The target is a cupin domain-containing protein from Lactobacillales; the sequence shown may be only one domain of it. Cupins are small proteins built around a barrel of β-strands.

Target sequence: MAFDFSDRGKKPVVENIVDWTKANENFRTTVWTGEKLQMTLMTIEPDDEMGLEVHKGIDQLYVIVSGNGTCQVGPAKDNFEVETEISEFSAVFVPANMWHNIINKGSEPLKMYTLYSDTDHLPGTVHKTREEAENDPNEQH

The site lies on strands and the loops beside them, and has three kinds of surface. D47, D48 and E49 form an acidic stretch, with E83 also negative. L52 and W99 offer nonpolar surface, flanked by M50 and V54. K77 and K105 add positive charge, while Q72 and N101 are polar and uncharged.

The binder is a nanobody, a single antibody domain that makes most of its contacts through three loops, CDR1, CDR2 and CDR3. Its residues are numbered sequentially along the chain.

Starting nanobody: QVQLVESGGGLVQAEGSLRLSCLVSGDDVILGGIGWYRQAPGKQREFVARIFTDGSIKYADSVRGRFTISKDNSKKTLYLQMGSLQPEDTAVYYCRLNFMGIYWGQGTQVTVSS

Predicted starting complex, target first:
């Protein structure tokens, strides 16, 4: 089944979230941007990671669809209250202003979907840059 | 604004050693998700070694046992200690940081003569 990966925000969309997420091959594909909610699909390749980051004023939910990894969540970039293994259907709730990362040290792609609580604070997805990084480690930042 | 500057490259004879440094500058930056890549002439850039945010380390098979990656968080500096160098290690070596985005340095040349 072919999926439409374009950002169809502000229109009603019904998709199988598991199959949609598994079909994504980009590091990040923004698929639905509304007024108060944004969804992305993510793939973290083996021996890579999402990257330590923080989103000011935005709660995030990450749901693992396939693969295994380690998540880190905490109030500071060097202090994690949560550092635990995650796997299929793990849900990672990241409160606003908390530092977080997801690490894939396994042999399979780690696939997940994400929900952000405010689309005004998420500039356009980085999927072009991450898409290139997924396929070419020689790509410049 | 984050910048990465590599240094320590040069010409060395086979079986020799070099120590590369990558100085990371920027406000509130930390050295999580940081590593080394290299690019030989006419080839694609390849992974060499990485320190993940949890402190774990991964090496490419071609350098395991010969190279050691380390960092000094207080100096915001990443290191690559390269031992038992061979001509096939000749490349431009790049530092890569994954922190609030991906950042690359400009590279430092390593040339290993036989």
């Amino acid at each position: 089944m072919a999926f439409d990966f374009s950002d169809r925000g502000k229109k009603p969309v019904v998709e199988n979230i598991v199959d949609w997420t598994k079909a994504n091959e980009n590091f990040r594909t923004t698929v639905w941007t509304g007024e108060k909610l944004q969804m992305t699909l993510m793939t973290i390749e083996p021996d890579d990671e999402m990257g330590l980051e923080v989103h000011k004023g935005i709660d995030q939910l990450y749901v693992i669809v396939s693969g295994n990894g380690t998540c880190q969540v905490g109030p500071a970039k060097d202090n994690f209250e949560v550092e635990t293994e995650i796997s299929e259907f793990s849900a990672v709730f990241v409160p606003a202003n908390m530092w977080h990362n997801i690490i894939n040290k396994g042999s399979e792609p780690l696939k997940m979907y994400t929900l952000y609580s405010d689309t005004d604070h998420l500039p356009g997805t980085v999927h072009k840059t991450r898409e290139e990084a997924e396929n070419d480690p020689n790509e410049q930042h | 604004q984050v910048q990465l500057v590599e240094s320590g490259g040069g010409l060395v004879q086979a079986e020799g050693s070099l120590r590369l440094s990558c100085l990371v500058s920027g406000d509130d930056v930390i050295l999580g998700g940081i590593g080394w890549y290299r690019q030989a002439p006419g080839k694609q850039r390849e992974f060499v070694a990485r320190i993940f945010t949890d402190g774990s380390i991964k090496y490419a098979d071609s350098v395991r046992g010969r190279f050691t990656i380390s960092k000094d968080n207080s100096k915001k500096t990443l290191y690559l200690q390269m031992g038992s160098l061979q001509p096939e290690d000749t490349a431009v070596y790049y530092c890569r940081l994954n922190f609030m985005g991906i950042y690359w340095g400009q590279g430092t040349q390593v040339t290993v003569s036989s």

In the starting model, R50 and K58 in CDR2 face the acidic stretch, F99 and M100 in CDR3 cover L52 and W99, and I30 in CDR1 lies against K77. Every structure and every outcome described here is computed, not measured, and whether any of these designs really binds is unknown. Each round is compared with the baseline, the best design so far.

## Round 1: T53D and F99D

T53D in CDR2 and F99D in CDR3 are together predicted to destabilize the complex severely, so the starting design remains the baseline. In that baseline, T53 hydrogen-bonds to target residues E49 and N101 and touches Q72, while F99 lies against L52, K77 and W99. The double variant has no reliable modelled placement, so its new contacts cannot be read. One likely factor is that both changes add negative charge, at one position beside E49 and at the other against nonpolar surface. The pair does not show which change costs more.

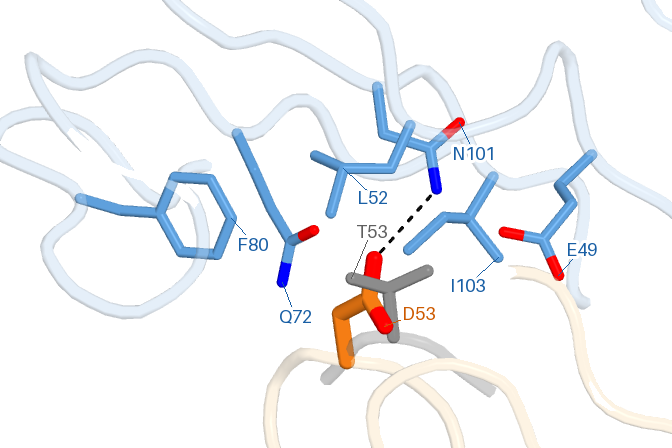
Close-up of T53D, with the old side chain in gray, the new one in orange and target residues including E49, Q72 and N101 in blue. Each close-up shows one of several predicted models, with close polar atoms joined by dashes; the text counts only contacts that most of the models share.

## Round 2: I102L

With I102L, in CDR3, the modelled interface improves, and the variant becomes the baseline. I102 rests against the target's R130; L102 keeps that contact and adds one with E134. Isoleucine and leucine are equally large and equally nonpolar, differing only in shape. Contacts with two charged residues do not really explain the gain.

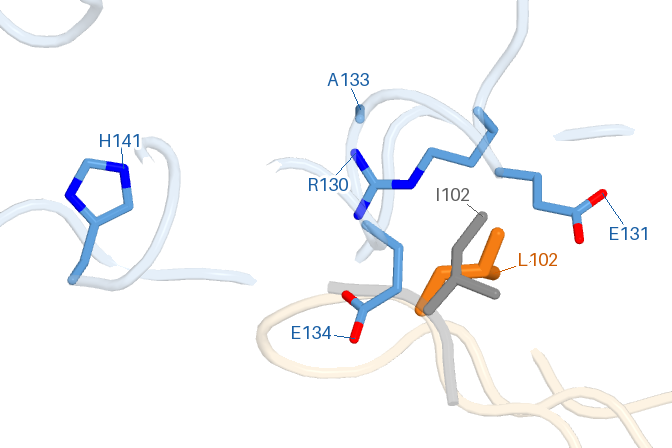
Close-up of I102L beside target residues R130 and E134.

## Round 3: D54N

D54N, in CDR2, brings a predicted loss, and the baseline keeps D54. That aspartate forms a salt bridge with the target's K105 and touches I103, but it also sits near the like-charged E83. N54 keeps the I103 contact and hydrogen-bonds to E83, relieving the repulsion but giving up the salt bridge. In this background, the lost charge pairing probably outweighs the relief.

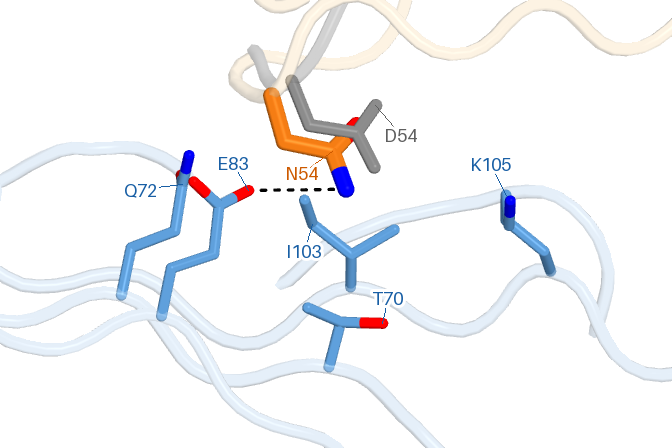
Close-up of D54N with target residues E83, I103 and K105.

## Round 4: G33R

G33R, in CDR1, is predicted to destabilize the complex by a wide margin and is not carried forward. G33 has only slight contact with the target's E49. The model finds no trustworthy placement for the arginine variant. Positive charge might be expected to suit this acidic neighborhood, so the likelier problem is bulk, a long side chain where there was none.

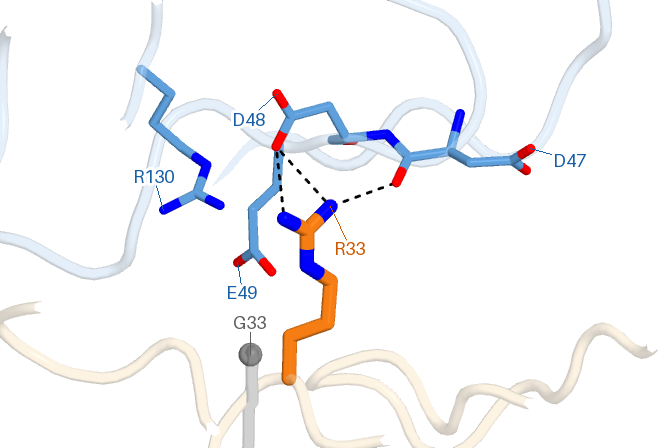
Close-up of G33R near target residues D47, D48 and E49.

## Round 5: R96Y

The modelled interaction gets weaker with R96Y, in CDR3, and R96 stays in the baseline. R96 forms a salt bridge with the target's D48. Y96 has no such pairing and only grazes R130, while the binder's R50 now lies close to R130, like charge near like. The missing positive charge opposite D48 is the probable cause.

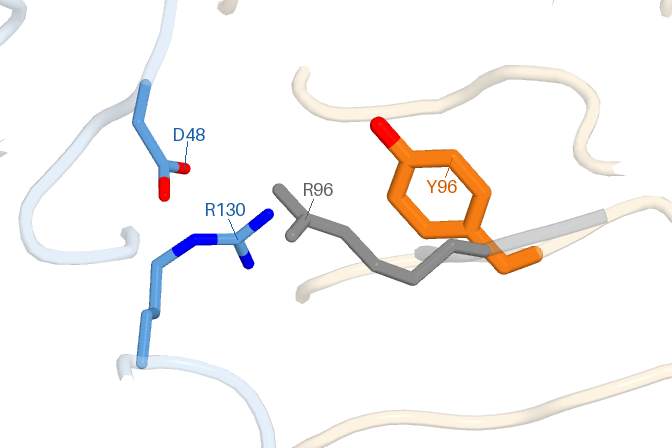
Close-up of R96Y with target residues D48 and R130.

## Round 6: I30Y

I30Y, in CDR1, is predicted to stabilize the complex, and the baseline now carries Y30 alongside L102. I30 touches the target's K77 and D78; Y30 keeps K77, leaves D78 and reaches L52. Elsewhere, L102 gains contact with F27. Tyrosine's larger aromatic ring plausibly makes better use of the surface formed by L52 and K77.

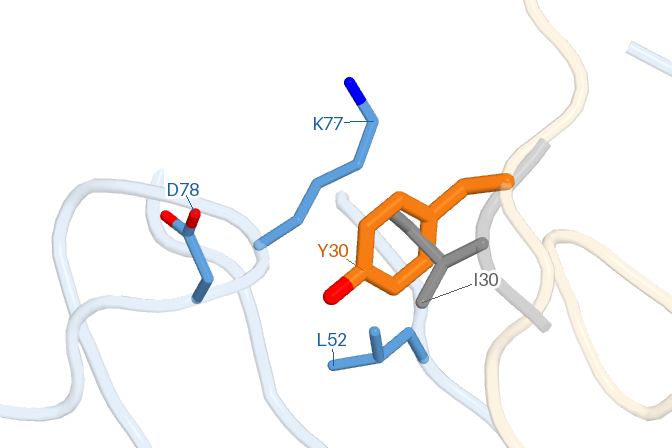
Close-up of I30Y near target residues L52, K77 and D78, with the old binder laid onto the new pose.

## Round 7: D54N and M100G

Combining D54N in CDR2 with M100G in CDR3 gives a large predicted loss, and the baseline is unchanged. D54 pairs with the target's K105 and touches I103. M100 exchanges a backbone-to-backbone hydrogen bond with L52, while its side chain covers E53, V54 and W99. No dependable placement emerges for the variant. Glycine has no side chain to cover that surface, which may contribute, but the two changes are not separated here.

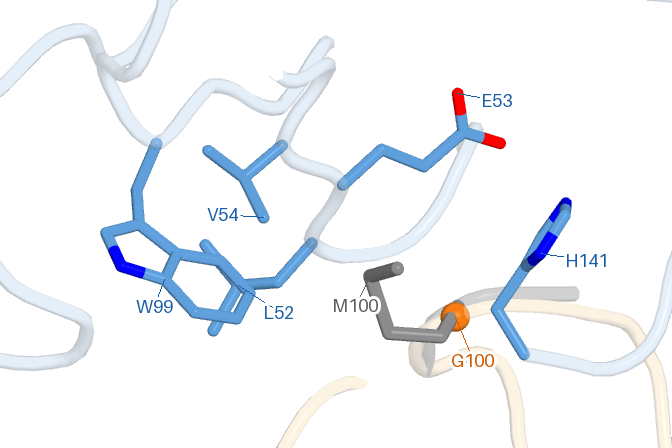
Close-up of M100G near target residues L52, E53, V54 and W99, with the variant laid onto the earlier design's pose.

## Round 8: K58S

K58S, in CDR2, makes the modelled interface deteriorate sharply, so K58 stays. K58 forms a salt bridge with the target's D47 and lies against it; S58 retains only a hydrogen bond to D47. The binder also shifts on the target. T53 gains hydrogen bonds to Q72 but loses its backbone bond to E49, R50 loses its salt bridge with E49, and F47 leaves D47. Loss of the lysine's charge is a reasonable explanation in this background.

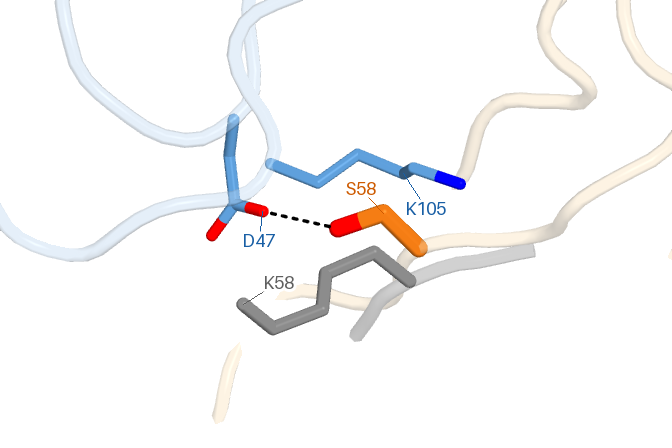
Close-up of K58S with target residues D47 and K105.

## Round 9: G33L and Y103M

G33L in CDR1 and Y103M in CDR3 together are predicted to weaken the complex greatly, and neither enters the baseline. G33 lightly touches the target's E49, and Y103 lies against Q140. The variant's placement is too uncertain to interpret. Added bulk at position 33 is again a plausible problem, this time without added charge, though Y103M may share the blame.

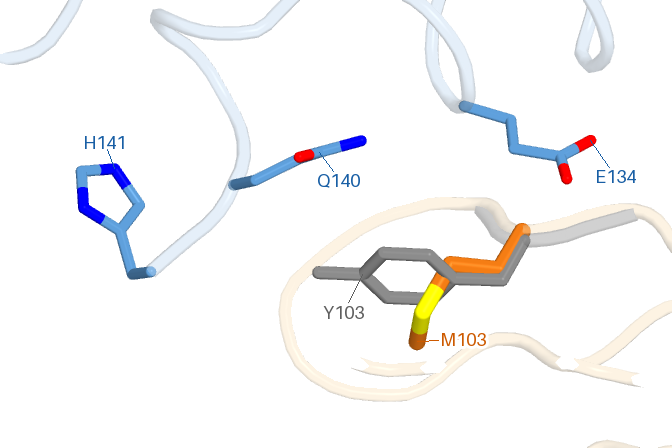
Close-up of Y103M near target residues E134, Q140 and H141, with the variant laid onto the earlier design's pose.

## Round 10: S56I and N98S

S56I in CDR2 with N98S in CDR3 yields a predicted loss, leaving the baseline as it was. S56 hydrogen-bonds to the target's K105, whereas I56 only lies against it. The side chain of N98 hydrogen-bonds to D48 and to the backbone of E49; S98 keeps only faint contacts there. R50 also loses its bond to the backbone of D47, although Y37 gains one and K58 gains one to the backbone of K105. Fewer polar contacts from positions 56 and 98 may explain the result, without showing which change matters more.

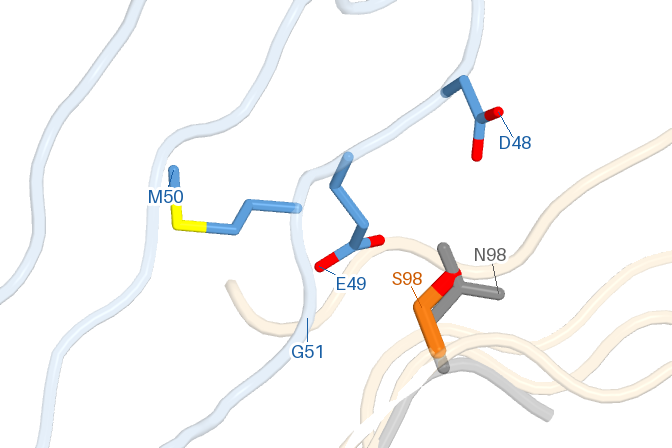
Close-up of N98S with target residues D48, E49, M50 and G51.

## Round 11: Y30D and F99D

Y30D in CDR1 and F99D in CDR3 are together predicted to destabilize the complex heavily, and the baseline retains both aromatics. Y30 covers the target's L52 and K77, and F99 covers those two plus W99. The model offers no convincing placement for the variant. Replacing two aromatic rings with small charged groups probably strips away nonpolar contact, although K77 alone might have welcomed a negative charge.

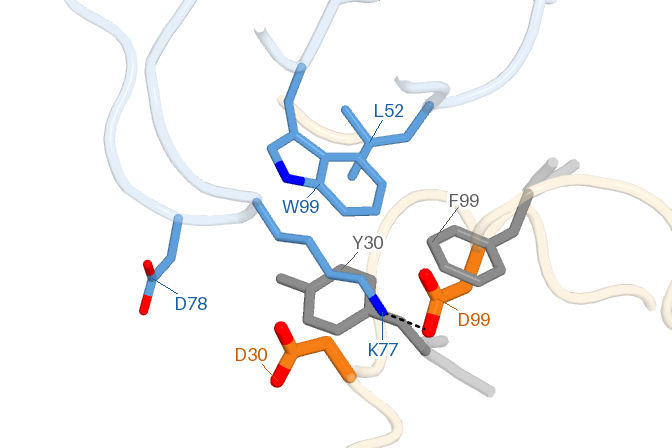
Close-up of F99D and Y30D with target residues L52, K77, D78 and W99.

## Round 12: S56N and N98D

S56N in CDR2 and N98D in CDR3 bring a large predicted loss, so S56 and N98 stay. In the baseline, S56 bonds to the target's K105, and N98 bonds to D48 and the backbone of E49. No settled placement is predicted for the variant. Aspartate is close to asparagine in size but negative, and repulsion from D48 and E49 is a likely factor. The share due to S56N is unknown.

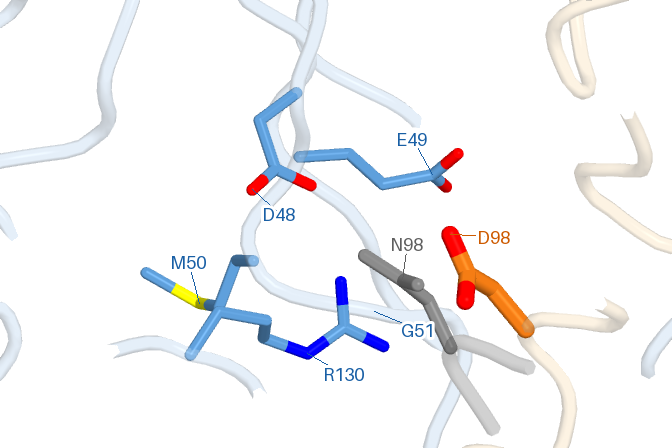
Close-up of N98D near target residues D48 and E49.

## Round 13: L102N

L102N, in CDR3, leaves the predicted strength essentially unchanged, and the baseline keeps L102. Both side chains touch the target's F27. Y37 gains a hydrogen bond to the backbone of D47 and K58 gains one to the backbone of K105, while F52 loses contact with E49. Position 102 seems tolerant of a polar side chain.

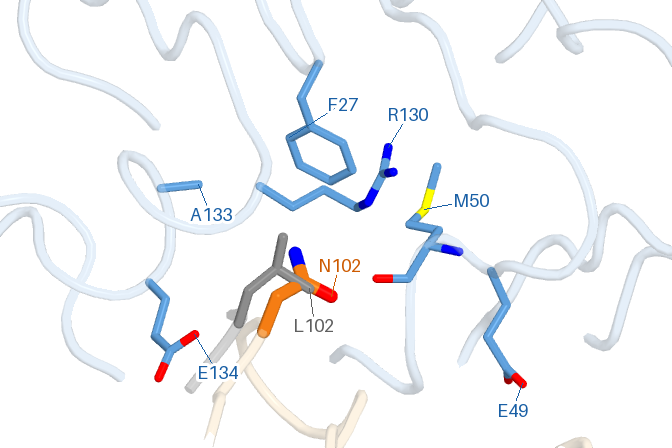
Close-up of L102N near target residues F27, R130 and E134.

## Round 14: R96N

R96N, in CDR3, is predicted to destabilize the complex strongly, and R96 remains. Its salt bridge with the target's D48 disappears, and N96 has only marginal contact with R130. The binder shifts, and R50 loses its own salt bridge with D48 and ends up near R130. As with tyrosine at this position, the loss of positive charge is the likely cause.

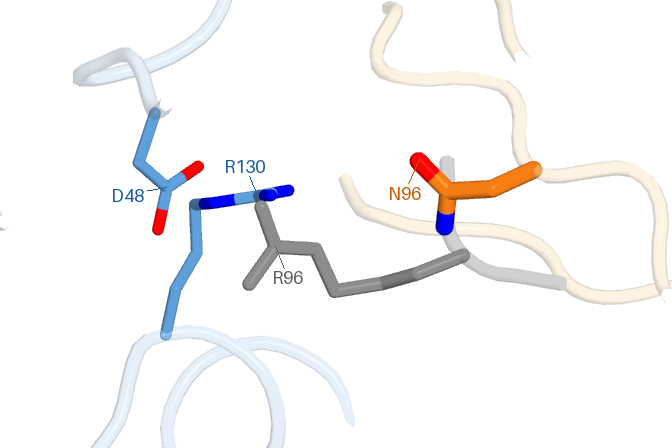
Close-up of R96N with target residues D48 and R130.

## Round 15: D54N and L102R

D54N in CDR2 with L102R in CDR3 gives a predicted gain, and the pair joins the baseline. N54 gives up the salt bridge with the target's K105, hydrogen-bonds to E83 and keeps I103. R102 still touches F27. Y37 and K58 gain the same backbone hydrogen bonds as in round 13, where they brought no improvement, so they are a weak explanation. D54N alone lost in round 3, in an earlier background; L102R may compensate, but it has not been tested alone.

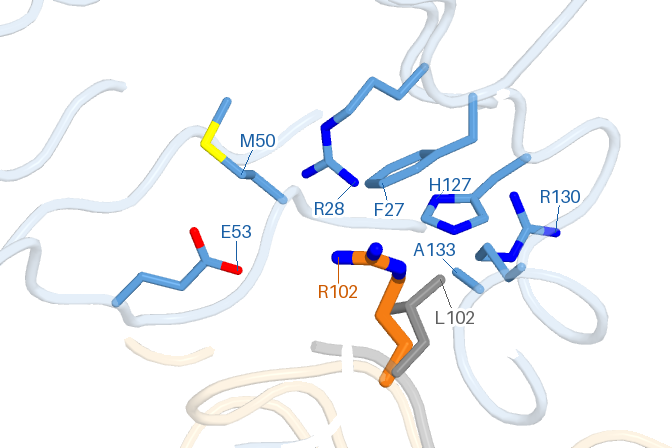
Close-up of L102R near target residues F27, E53 and R130.

## Round 16: I51W and K58S

With I51W and K58S, both in CDR2, the modelled interaction gets stronger, and the variant becomes the baseline. W51, like I51, has only slight contact with the target's E49. S58 replaces the salt bridge to D47 with a hydrogen bond. R50 gains contact with D48 and E49, and T53 gains a hydrogen bond to Q72, while Y37 and R50 lose bonds to the backbone of D47. These mixed contacts do not explain the gain. K58S alone lost heavily in round 8, so its effect appears to depend on the surrounding sequence.

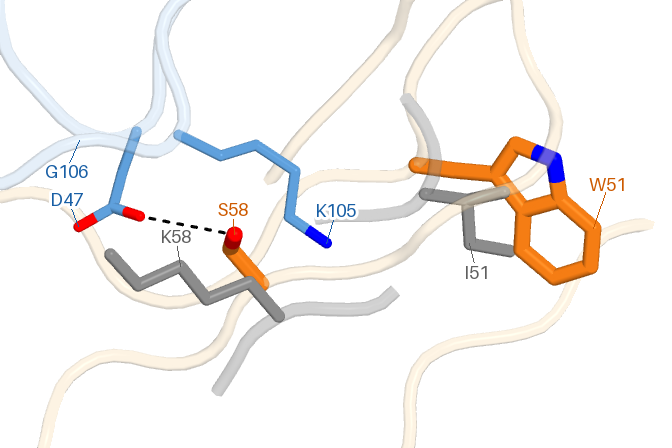
Close-up of K58S and I51W with target residues D47 and K105.

## The final design

The design from round 16 is the overall best, with a large predicted gain over the start. It carries I30Y, I51W, D54N, K58S and I102R.

Final nanobody: QVQLVESGGGLVQAEGSLRLSCLVSGDDVYLGGIGWYRQAPGKQREFVARWFTNGSISYADSVRGRFTISKDNSKKTLYLQMGSLQPEDTAVYYCRLNFMGRYWGQGTQVTVSS

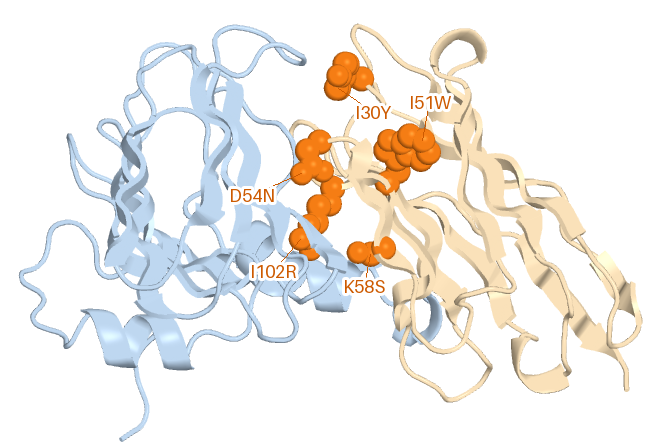
The whole final complex, with the target in pale blue, the binder in pale orange and the side chains that differ from the start as orange spheres.

## What this target wants from a binder

The predictions favor positive charge facing D47, D48 and E49. R96 is the best-supported case, since both neutral replacements lose. R50 makes similar salt bridges but was never varied. N98 appears to suit the same acidic stretch as a neutral, polar partner; serine and aspartate both accompany losses there, though always alongside a change at S56.

Around L52, K77 and W99, the predictions favor large, mostly nonpolar side chains. Tyrosine improves on isoleucine at position 30, and aspartate at position 99 appears only in heavily losing pairs. M100 probably belongs to this group, but its only test was also paired. Position 33 is best left as glycine: arginine loses badly alone, and leucine does so alongside Y103M.

Other positions depend on context. N54 and S58 each lose alone in earlier backgrounds, yet each belongs to a later winning pair. Position 102 accepts leucine, asparagine and, together with N54, arginine, which in the final model forms a salt bridge with D48. The main things to avoid are negative charge beside the acidic stretch, loss of the aromatic cover over L52 and W99, and bulk at position 33.